Antibody Fv variants against a MazG-domain protein

The target was an Actinomycetes protein containing the putative catalytic core domain of the NTP pyrophosphohydrolase MazG. The site spanned helices and loops, with a patch of aromatic and aliphatic side chains bordered by many acidic ones.

Target sequence: MANRPPENWRAWMAQVARDVEAGILGPECADAAEMYSDSFLRATDSALEAFEEEMRGLTSPSDDEVFGTVERVVLALNAVDEDPGHDGAGYCTDEREQLCEYIDLTLGEHGVDVAALAARRGINRAEITDAWRDW

Starting Fv: VH: EVQLVESGGGLVQPGGSLRLSCAASGFTMDFDVRNWVRQAPGKGLEWVGQIKSEIYSYTTHYAESVKGRFTISRDDSKNSLYLQMNSLKTEDTAVYYCARRLGGLRSLIAYWGQGTTVTVSS VL: DIVMTQTPLSLSVTPGQPASISCKSSQSLLERKGYTYLNWVLQKPGQSPQRLIYEASNLYSGVPDRFSGSGSGTDFTLKISRVEAEDVGVYYCMQTYKYLTFGQGTKLEIK

The predicted pose of the binder on its target:
Amino acid sequence: MANRPPENWRAWMAQVARDVEAGILGPECADAAEMYSDSFLRATDSALEAFEEEMRGLTSPSDDEVFGTVERVVLALNAVDEDPGHDGAGYCTDEREQLCEYIDLTLGEHGVDVAALAARRGINRAEITDAWRDW
Amino acid sequence: EVQLVESGGGLVQPGGSLRLSCAASGFTMDFDVRNWVRQAPGKGLEWVGQIKSEIYSYTTHYAESVKGRFTISRDDSKNSLYLQMNSLKTEDTAVYYCARRLGGLRSLIAYWGQGTTVTVSS
Amino acid sequence: DIVMTQTPLSLSVTPGQPASISCKSSQSLLERKGYTYLNWVLQKPGQSPQRLIYEASNLYSGVPDRFSGSGSGTDFTLKISRVEAEDVGVYYCMQTYKYLTFGQGTKLEIK
Repeated sequence: MANRPPENWRAWMAQVARDVEAGILGPECADAAEMYSDSFLRATDSALEAFEEEMRGLTSPSDDEVFGTVERVVLALNAVDEDPGHDGAGYCTDEREQLCEYIDLTLGEHGVDVAALAARRGINRAEITDAWRDW
Repeated sequence: EVQLVESGGGLVQPGGSLRLSCAASGFTMDFDVRNWVRQAPGKGLEWVGQIKSEIYSYTTHYAESVKGRFTISRDDSKNSLYLQMNSLKTEDTAVYYCARRLGGLRSLIAYWGQGTTVTVSS
Repeated sequence: DIVMTQTPLSLSVTPGQPASISCKSSQSLLERKGYTYLNWVLQKPGQSPQRLIYEASNLYSGVPDRFSGSGSGTDFTLKISRVEAEDVGVYYCMQTYKYLTFGQGTKLEIK
């Protein structure tokens, strides 16, 4: 299994904090070490974990069943992104790309041919989350 | 102390190839997005392309003017960025800079390099 | 691709007087959560680019406070409250919303 994106974001923040303290990065970078609140990271992890569990429970799923799992995880992530309890943390371009790639990879790890799935629906592979994604 | 240094520039004929390097010293940063930017004589800055970090599977993107001819790669263990330039044209004559973008929500440039000159001329 | 358009392309200023440079993007640079991915870069004669402003209005460390940036969305302005001889060079706006693209540059000269 690939690392969930919040694990990478925690590591990134820790490295930025060390580099600012060491003088390697300038003080303009200091608040970047704190941009993802712990509650935001945990909520994102939980949404992805639920998606992984759902995929583990599927046997030979139809296209509609696969897109159903994608819909549910994307709607869960919409709710995380919109929650004011995360101190302004949210999904921007870099986070979106990592999350969308993670969803694609997770489907592939559970035997879904994502390119073929997208082709049958008449969409590009990169668009498999677009119908529901607010971020 | 902290520097980005480009190398590998020189004179080449149209249709030729060059490989540029950009090496960092005084720091290690491997979650950054590494960029090539060029400046033709008397002209403005033009983005050439980028390569993302390992967490993005080292995905690359290119300006349309160089797509198919240039290839960007990186080696995090050597803190280095590369630009392989093939099928060079006179329009590719420029000073080539590397730049490192921090990544994440703040999307700012952490460092600019010093530049290396490529001249494509018969 | 996001196109960045600067005006004016050349500016001649009496020392001690203000200067103002406009930059317009073809798409909004306002990211969700309020980040604005607009930067300003100065290239002094014979030098490599140097950082001035990130996120439309924040000065990089070491940049004099006579520089200021403003704007959001698609319209941005760099101002110098009192131009000094050392401010001579070419100013570029640069977006970091999707890839990196630059305006055409504004050459600042002293009268």

All structures and effects on binding described here were computed, not measured. Binder residues are marked HC for the heavy chain or LC for the light chain, and are numbered sequentially along each chain. Each step made one swap in the parent, the best design up to that point.

The first step, HC Leu102 to Phe in CDR-H3, left predicted affinity about the same. The leucine had rested against target Trp12 and Cys29, whereas the phenylalanine lay against target Leu25. One hydrophobic fit seemed to have been traded for another of similar value, and the leucine stayed.

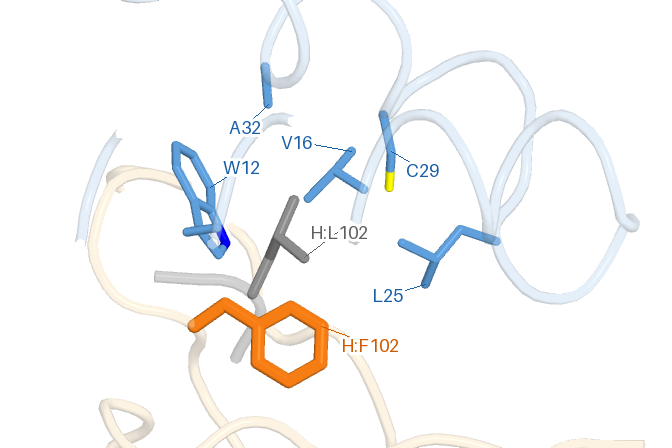
HC Leu102 to Phe, with the old side chain in gray, the new one in orange, and target residues including Trp12, Leu25 and Cys29 in blue. Each close-up shows one of several predicted models, with close polar atoms joined by dashes; the text follows the consensus of the predictions, so the two can differ.

LC Glu31 to Thr, in CDR-L1, scored level with the parent and was not kept. The glutamate had touched target Cys92, hydrogen-bonded to the backbone and side chain of target Thr93, and formed a salt bridge with target Arg96. Threonine retained only the Cys92 contact, and HC Tyr56 lost its hydrogen bond to target Gln98. Gains elsewhere may have compensated: HC Lys52 paired with target Asp94, LC Lys33 hydrogen-bonded to the backbone of target Ala89, and the LC Tyr97 backbone bonded to target Thr93.

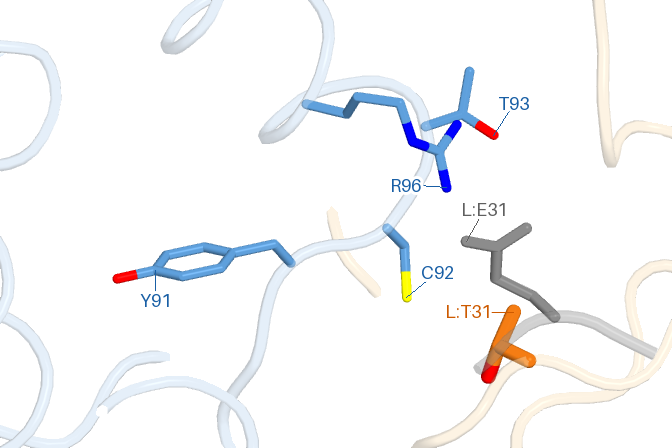
LC Glu31 to Thr beside target Cys92, Thr93 and Arg96.

Next door, LC Arg32 to Val was expected to reduce affinity, so the arginine remained. It had formed a salt bridge with target Asp81, hydrogen-bonded to the target backbone at Tyr91 and Asp134, and leaned on target Trp135. Valine made no lasting contact, presumably because it lacked the reach, charge and hydrogen-bond donors to do so.

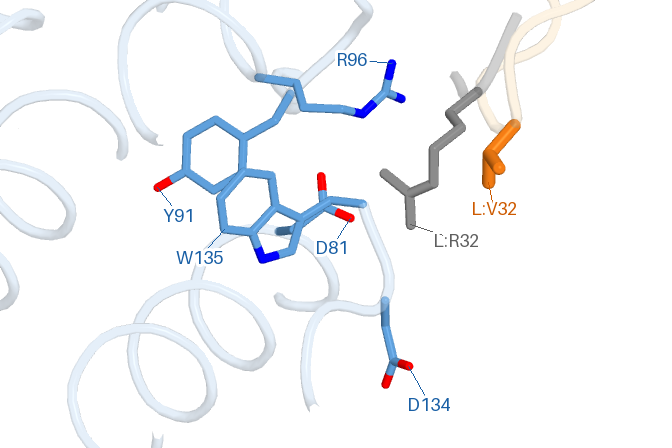
LC Arg32 to Val with target Asp81, Tyr91, Asp134 and Trp135.

With HC Leu102 to Tyr, predicted affinity was essentially unchanged. Like phenylalanine, tyrosine exchanged target Trp12 and Cys29 for Leu25, and it added a hydrogen bond to target Asp19. The HC Thr28 backbone gained a bond to target Gln15, while HC Arg106 came away from target Met35. The position appeared to tolerate several bulky side chains, and leucine was retained.

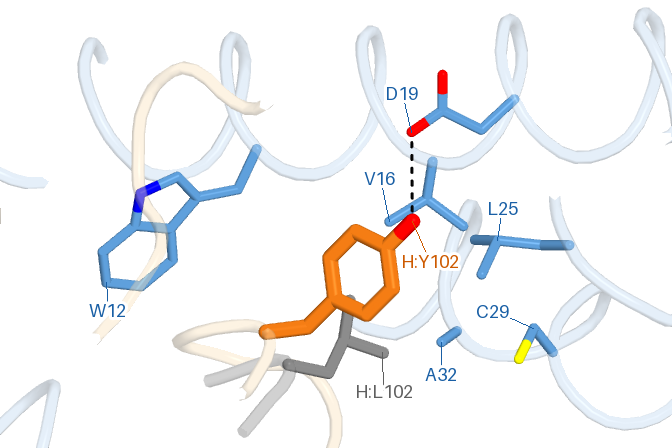
HC Leu102 to Tyr among target Trp12, Asp19, Leu25 and Cys29.

LC Lys33 to Glu, in CDR-L1, scored below the parent and was dropped. The lysine had held target Asp81 through a salt bridge and a hydrogen bond to its backbone, while lying along target Gly90 and Cys92. Glutamate instead touched target Gly88 and Ala89 and put a negative charge near Asp81. LC Arg32 also lost its contacts with target Tyr91 and Trp135, suggesting that repulsion had disturbed the neighbouring part of the loop.

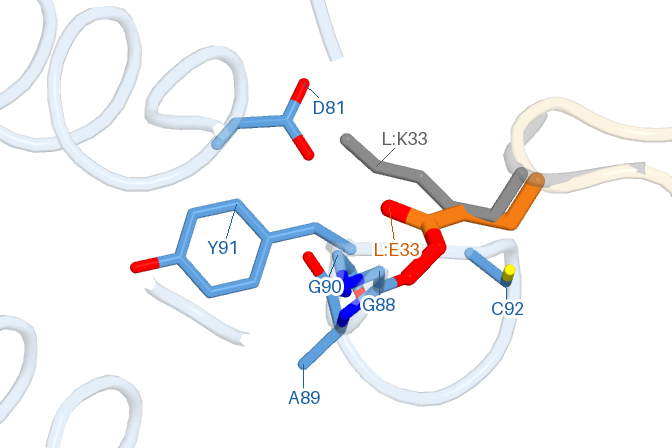
LC Lys33 to Glu near target Asp81, Gly88, Ala89, Gly90 and Cys92.

HC Tyr56 to Asp, in CDR-H2, gave higher predicted affinity, and this variant became the parent. The tyrosine had both packed against and hydrogen-bonded to target Gln98. In this model the aspartate kept the packing, lacked the bond and sat close to the like charge of target Glu101. These contacts did not explain the improvement.

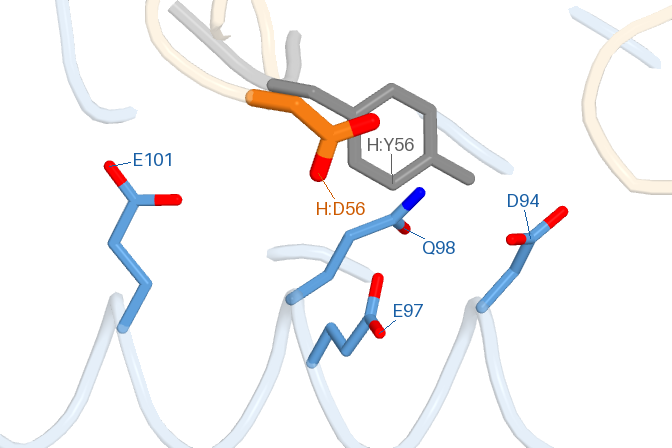
HC Tyr56 to Asp with target Glu97, Gln98 and Glu101.

LC Lys33 to Arg was expected to have little effect on affinity, and the lysine stayed. Arginine reproduced the salt bridge and backbone hydrogen bond with target Asp81, as well as the packing against target Gly90 and Cys92. Taken with the glutamate result, this suggested that positive charge mattered more here than the exact side chain.

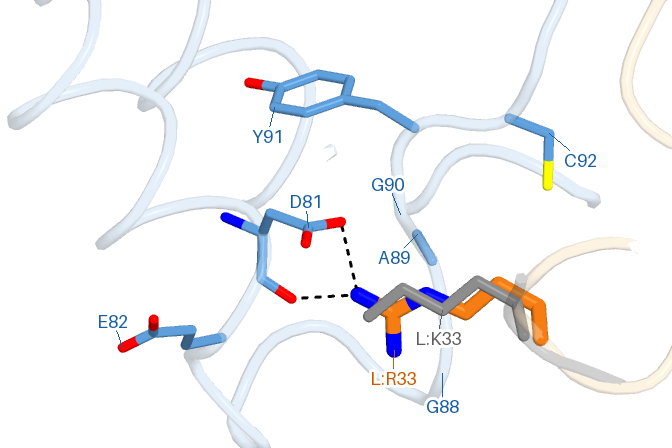
LC Lys33 to Arg beside target Asp81, Gly90 and Cys92.

In CDR-H3, HC Leu105 to Phe scored about the same as the parent and was not carried forward. Leucine had touched target Met35, and the larger ring reached target Trp12 and Tyr36 as well. HC Met29, however, lost contact with target Gln15. Wider packing at this position brought no net predicted gain.

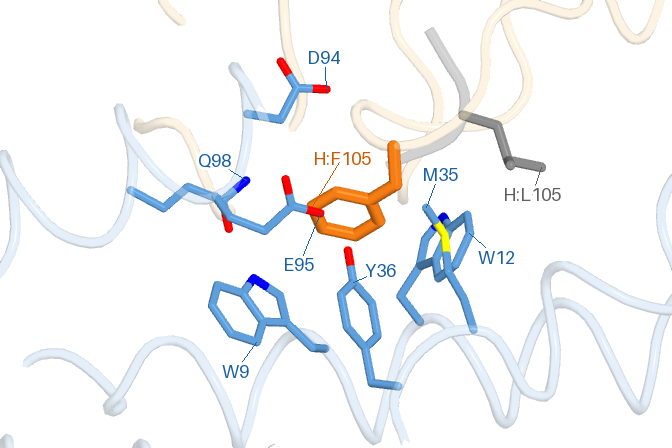
HC Leu105 to Phe with target Trp12, Met35 and Tyr36.

After LC Tyr37 to Leu, in CDR-L1, predicted affinity held steady and the parent was kept. The tyrosine had only grazed target Cys92, and leucine had no consistent partner. Elsewhere, HC Phe31 replaced HC Met29 against target Gln15, and LC Ser61 gained a hydrogen bond to target Glu28. HC Ile55 left target Gln98, and HC Arg101 lost its salt bridge with target Asp94.

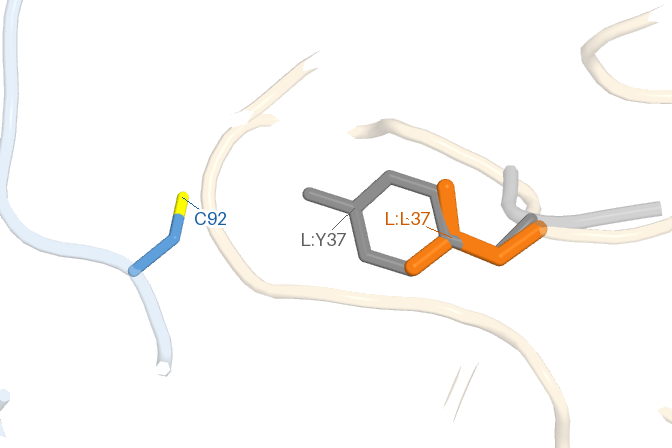
LC Tyr37 to Leu near target Cys92.

HC Arg101 to Tyr, in CDR-H3, also scored on a par with the parent and was set aside. The salt bridge with target Asp94 disappeared, and tyrosine found no stable contact in its place, though LC Ser61 gained a hydrogen bond to target Glu28. Either the bridge contributed little or the new bond offset its loss.

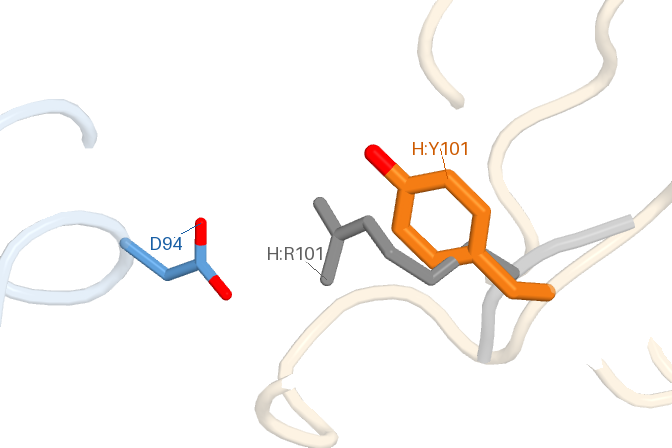
HC Arg101 to Tyr with target Asp94.

LC Ser61 to Tyr, in CDR-L2, made no clear difference to predicted affinity, so serine remained. Both residues touched target Pro27 and hydrogen-bonded to target Glu28 through their own backbone, which may explain why the side chain mattered little. The variant also lost the contacts of HC Met29, Ile55 and Arg101 with target Gln15, Gln98 and Asp94, respectively, at no evident cost.

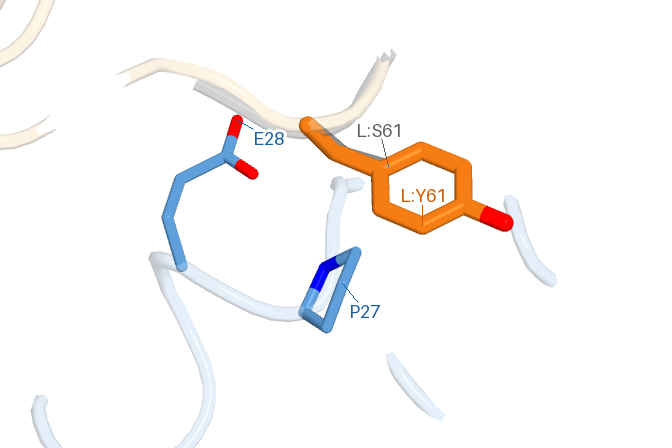
LC Ser61 to Tyr beside target Pro27 and Glu28.

HC Gly104 to Gln, in CDR-H3, was expected to enhance affinity and was carried forward alongside HC Asp56. Glycine had offered only a backbone hydrogen bond to target Asp94. Glutamine nestled against target Trp9, Trp12 and Tyr36 and hydrogen-bonded to target Tyr36, Glu95 and Gln98. It probably filled space that glycine had left empty, with its amide suiting the polar groups beside the aromatic rings. HC Leu105 and Leu108 also gained contact with target Cys29 and Glu28, respectively, while HC Val2 left target Ile24 and LC Tyr35 left target Met35.

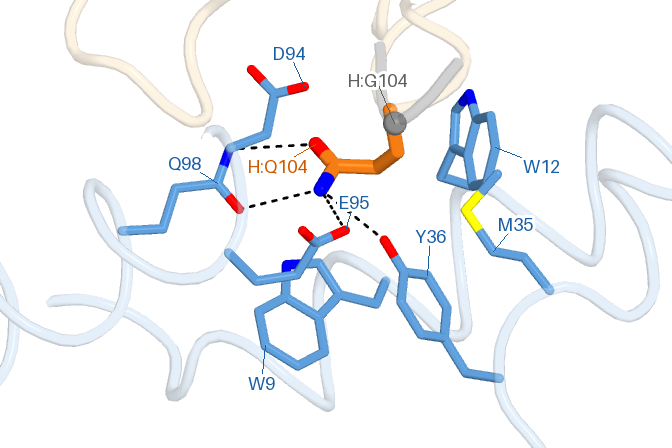
HC Gly104 to Gln among target Trp9, Trp12, Tyr36, Glu95 and Gln98.

LC Ala56 to Val, in CDR-L2, scored level with the new parent and was not adopted. Neither residue engaged the target steadily. Packing shifted elsewhere without apparent benefit: HC Met29, Phe31 and Leu102 picked up target Val16, Gln15 and Cys29, respectively, while HC Leu105 lost target Cys29 and HC Tyr111 lost target Leu25.

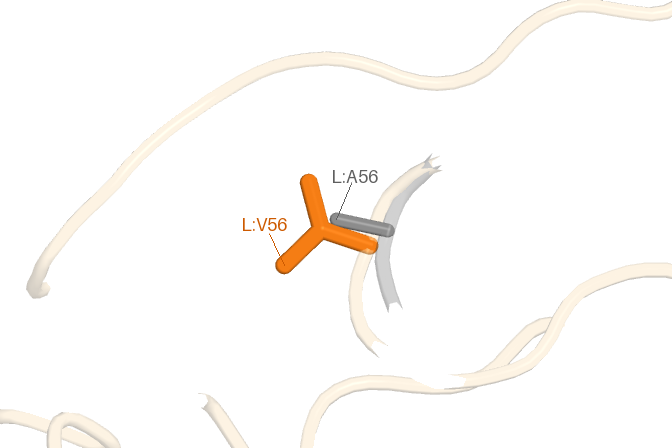
LC Ala56 to Val, with no target residue close enough to be drawn.

With HC Arg34 to Met, in CDR-H1, predicted affinity was higher and the swap was kept. Neither side chain made a lasting target contact, so the effect was probably indirect. HC Val2 took over from HC Phe27 at target Ile24, and HC Phe31 from HC Met29 at target Gln15. HC Leu102 reached target Val16, and HC Gln104 lost its bond to target Glu95. Methionine may have helped the loops settle, but the contacts alone did not account for the gain.

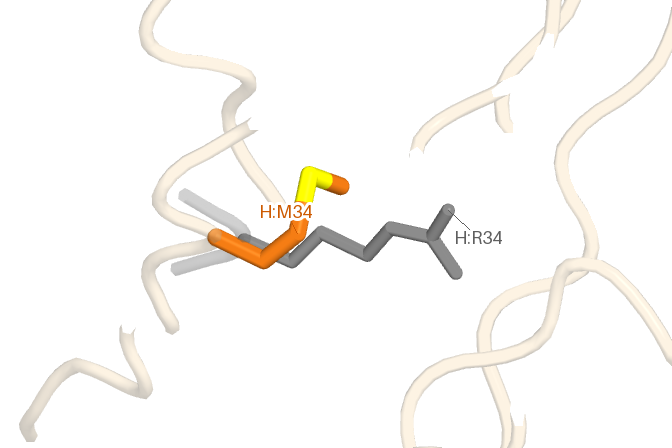
HC Arg34 to Met, with no target residue near enough to appear.

The best design combined HC Tyr56 to Asp, HC Gly104 to Gln and HC Arg34 to Met. It scored far above the starting Fv, and its interface was predicted with confidence. In that model, HC Asp56 did hydrogen-bond to target Gln98, and HC Ser57 bonded to target Glu101.

Best design: VH: EVQLVESGGGLVQPGGSLRLSCAASGFTMDFDVMNWVRQAPGKGLEWVGQIKSEIDSYTTHYAESVKGRFTISRDDSKNSLYLQMNSLKTEDTAVYYCARRLGQLRSLIAYWGQGTTVTVSS VL: DIVMTQTPLSLSVTPGQPASISCKSSQSLLERKGYTYLNWVLQKPGQSPQRLIYEASNLYSGVPDRFSGSGSGTDFTLKISRVEAEDVGVYYCMQTYKYLTFGQGTKLEIK

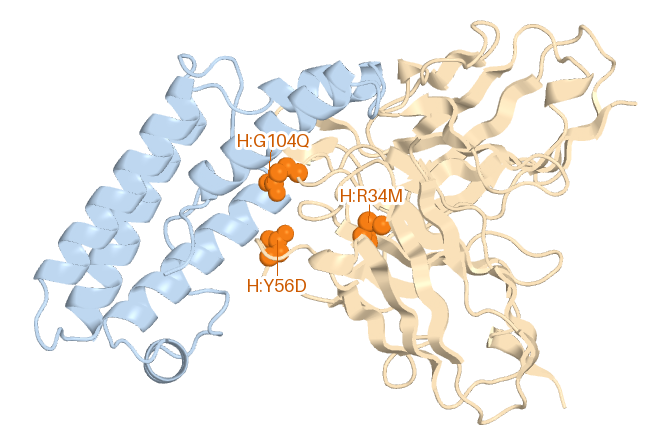
The whole final complex, with the target in pale blue, the binder in pale orange and the side chains that differ from the start as orange spheres.

Overall, the predictions favored a CDR-H3 that filled the target's hydrophobic patch, with glutamine at HC 104 packing and hydrogen-bonding among target Trp9, Trp12, Tyr36 and Gln98. Leucine sufficed at HC 102 and 105, where aromatic rings offered no advantage. Facing target Asp81, the predictions favored long, positive side chains: arginine at LC 32 and lysine or arginine at LC 33. Salt bridges from HC Lys52 to target Glu97 and from LC Arg51 to target Glu28 appeared in both the starting and best designs, but were not tested. Aspartate was preferred to tyrosine at HC 56, and methionine to arginine at HC 34, for less certain reasons. The choices to avoid, by these predictions, were a short nonpolar residue at LC 32, an acidic one at LC 33, and glycine at HC 104.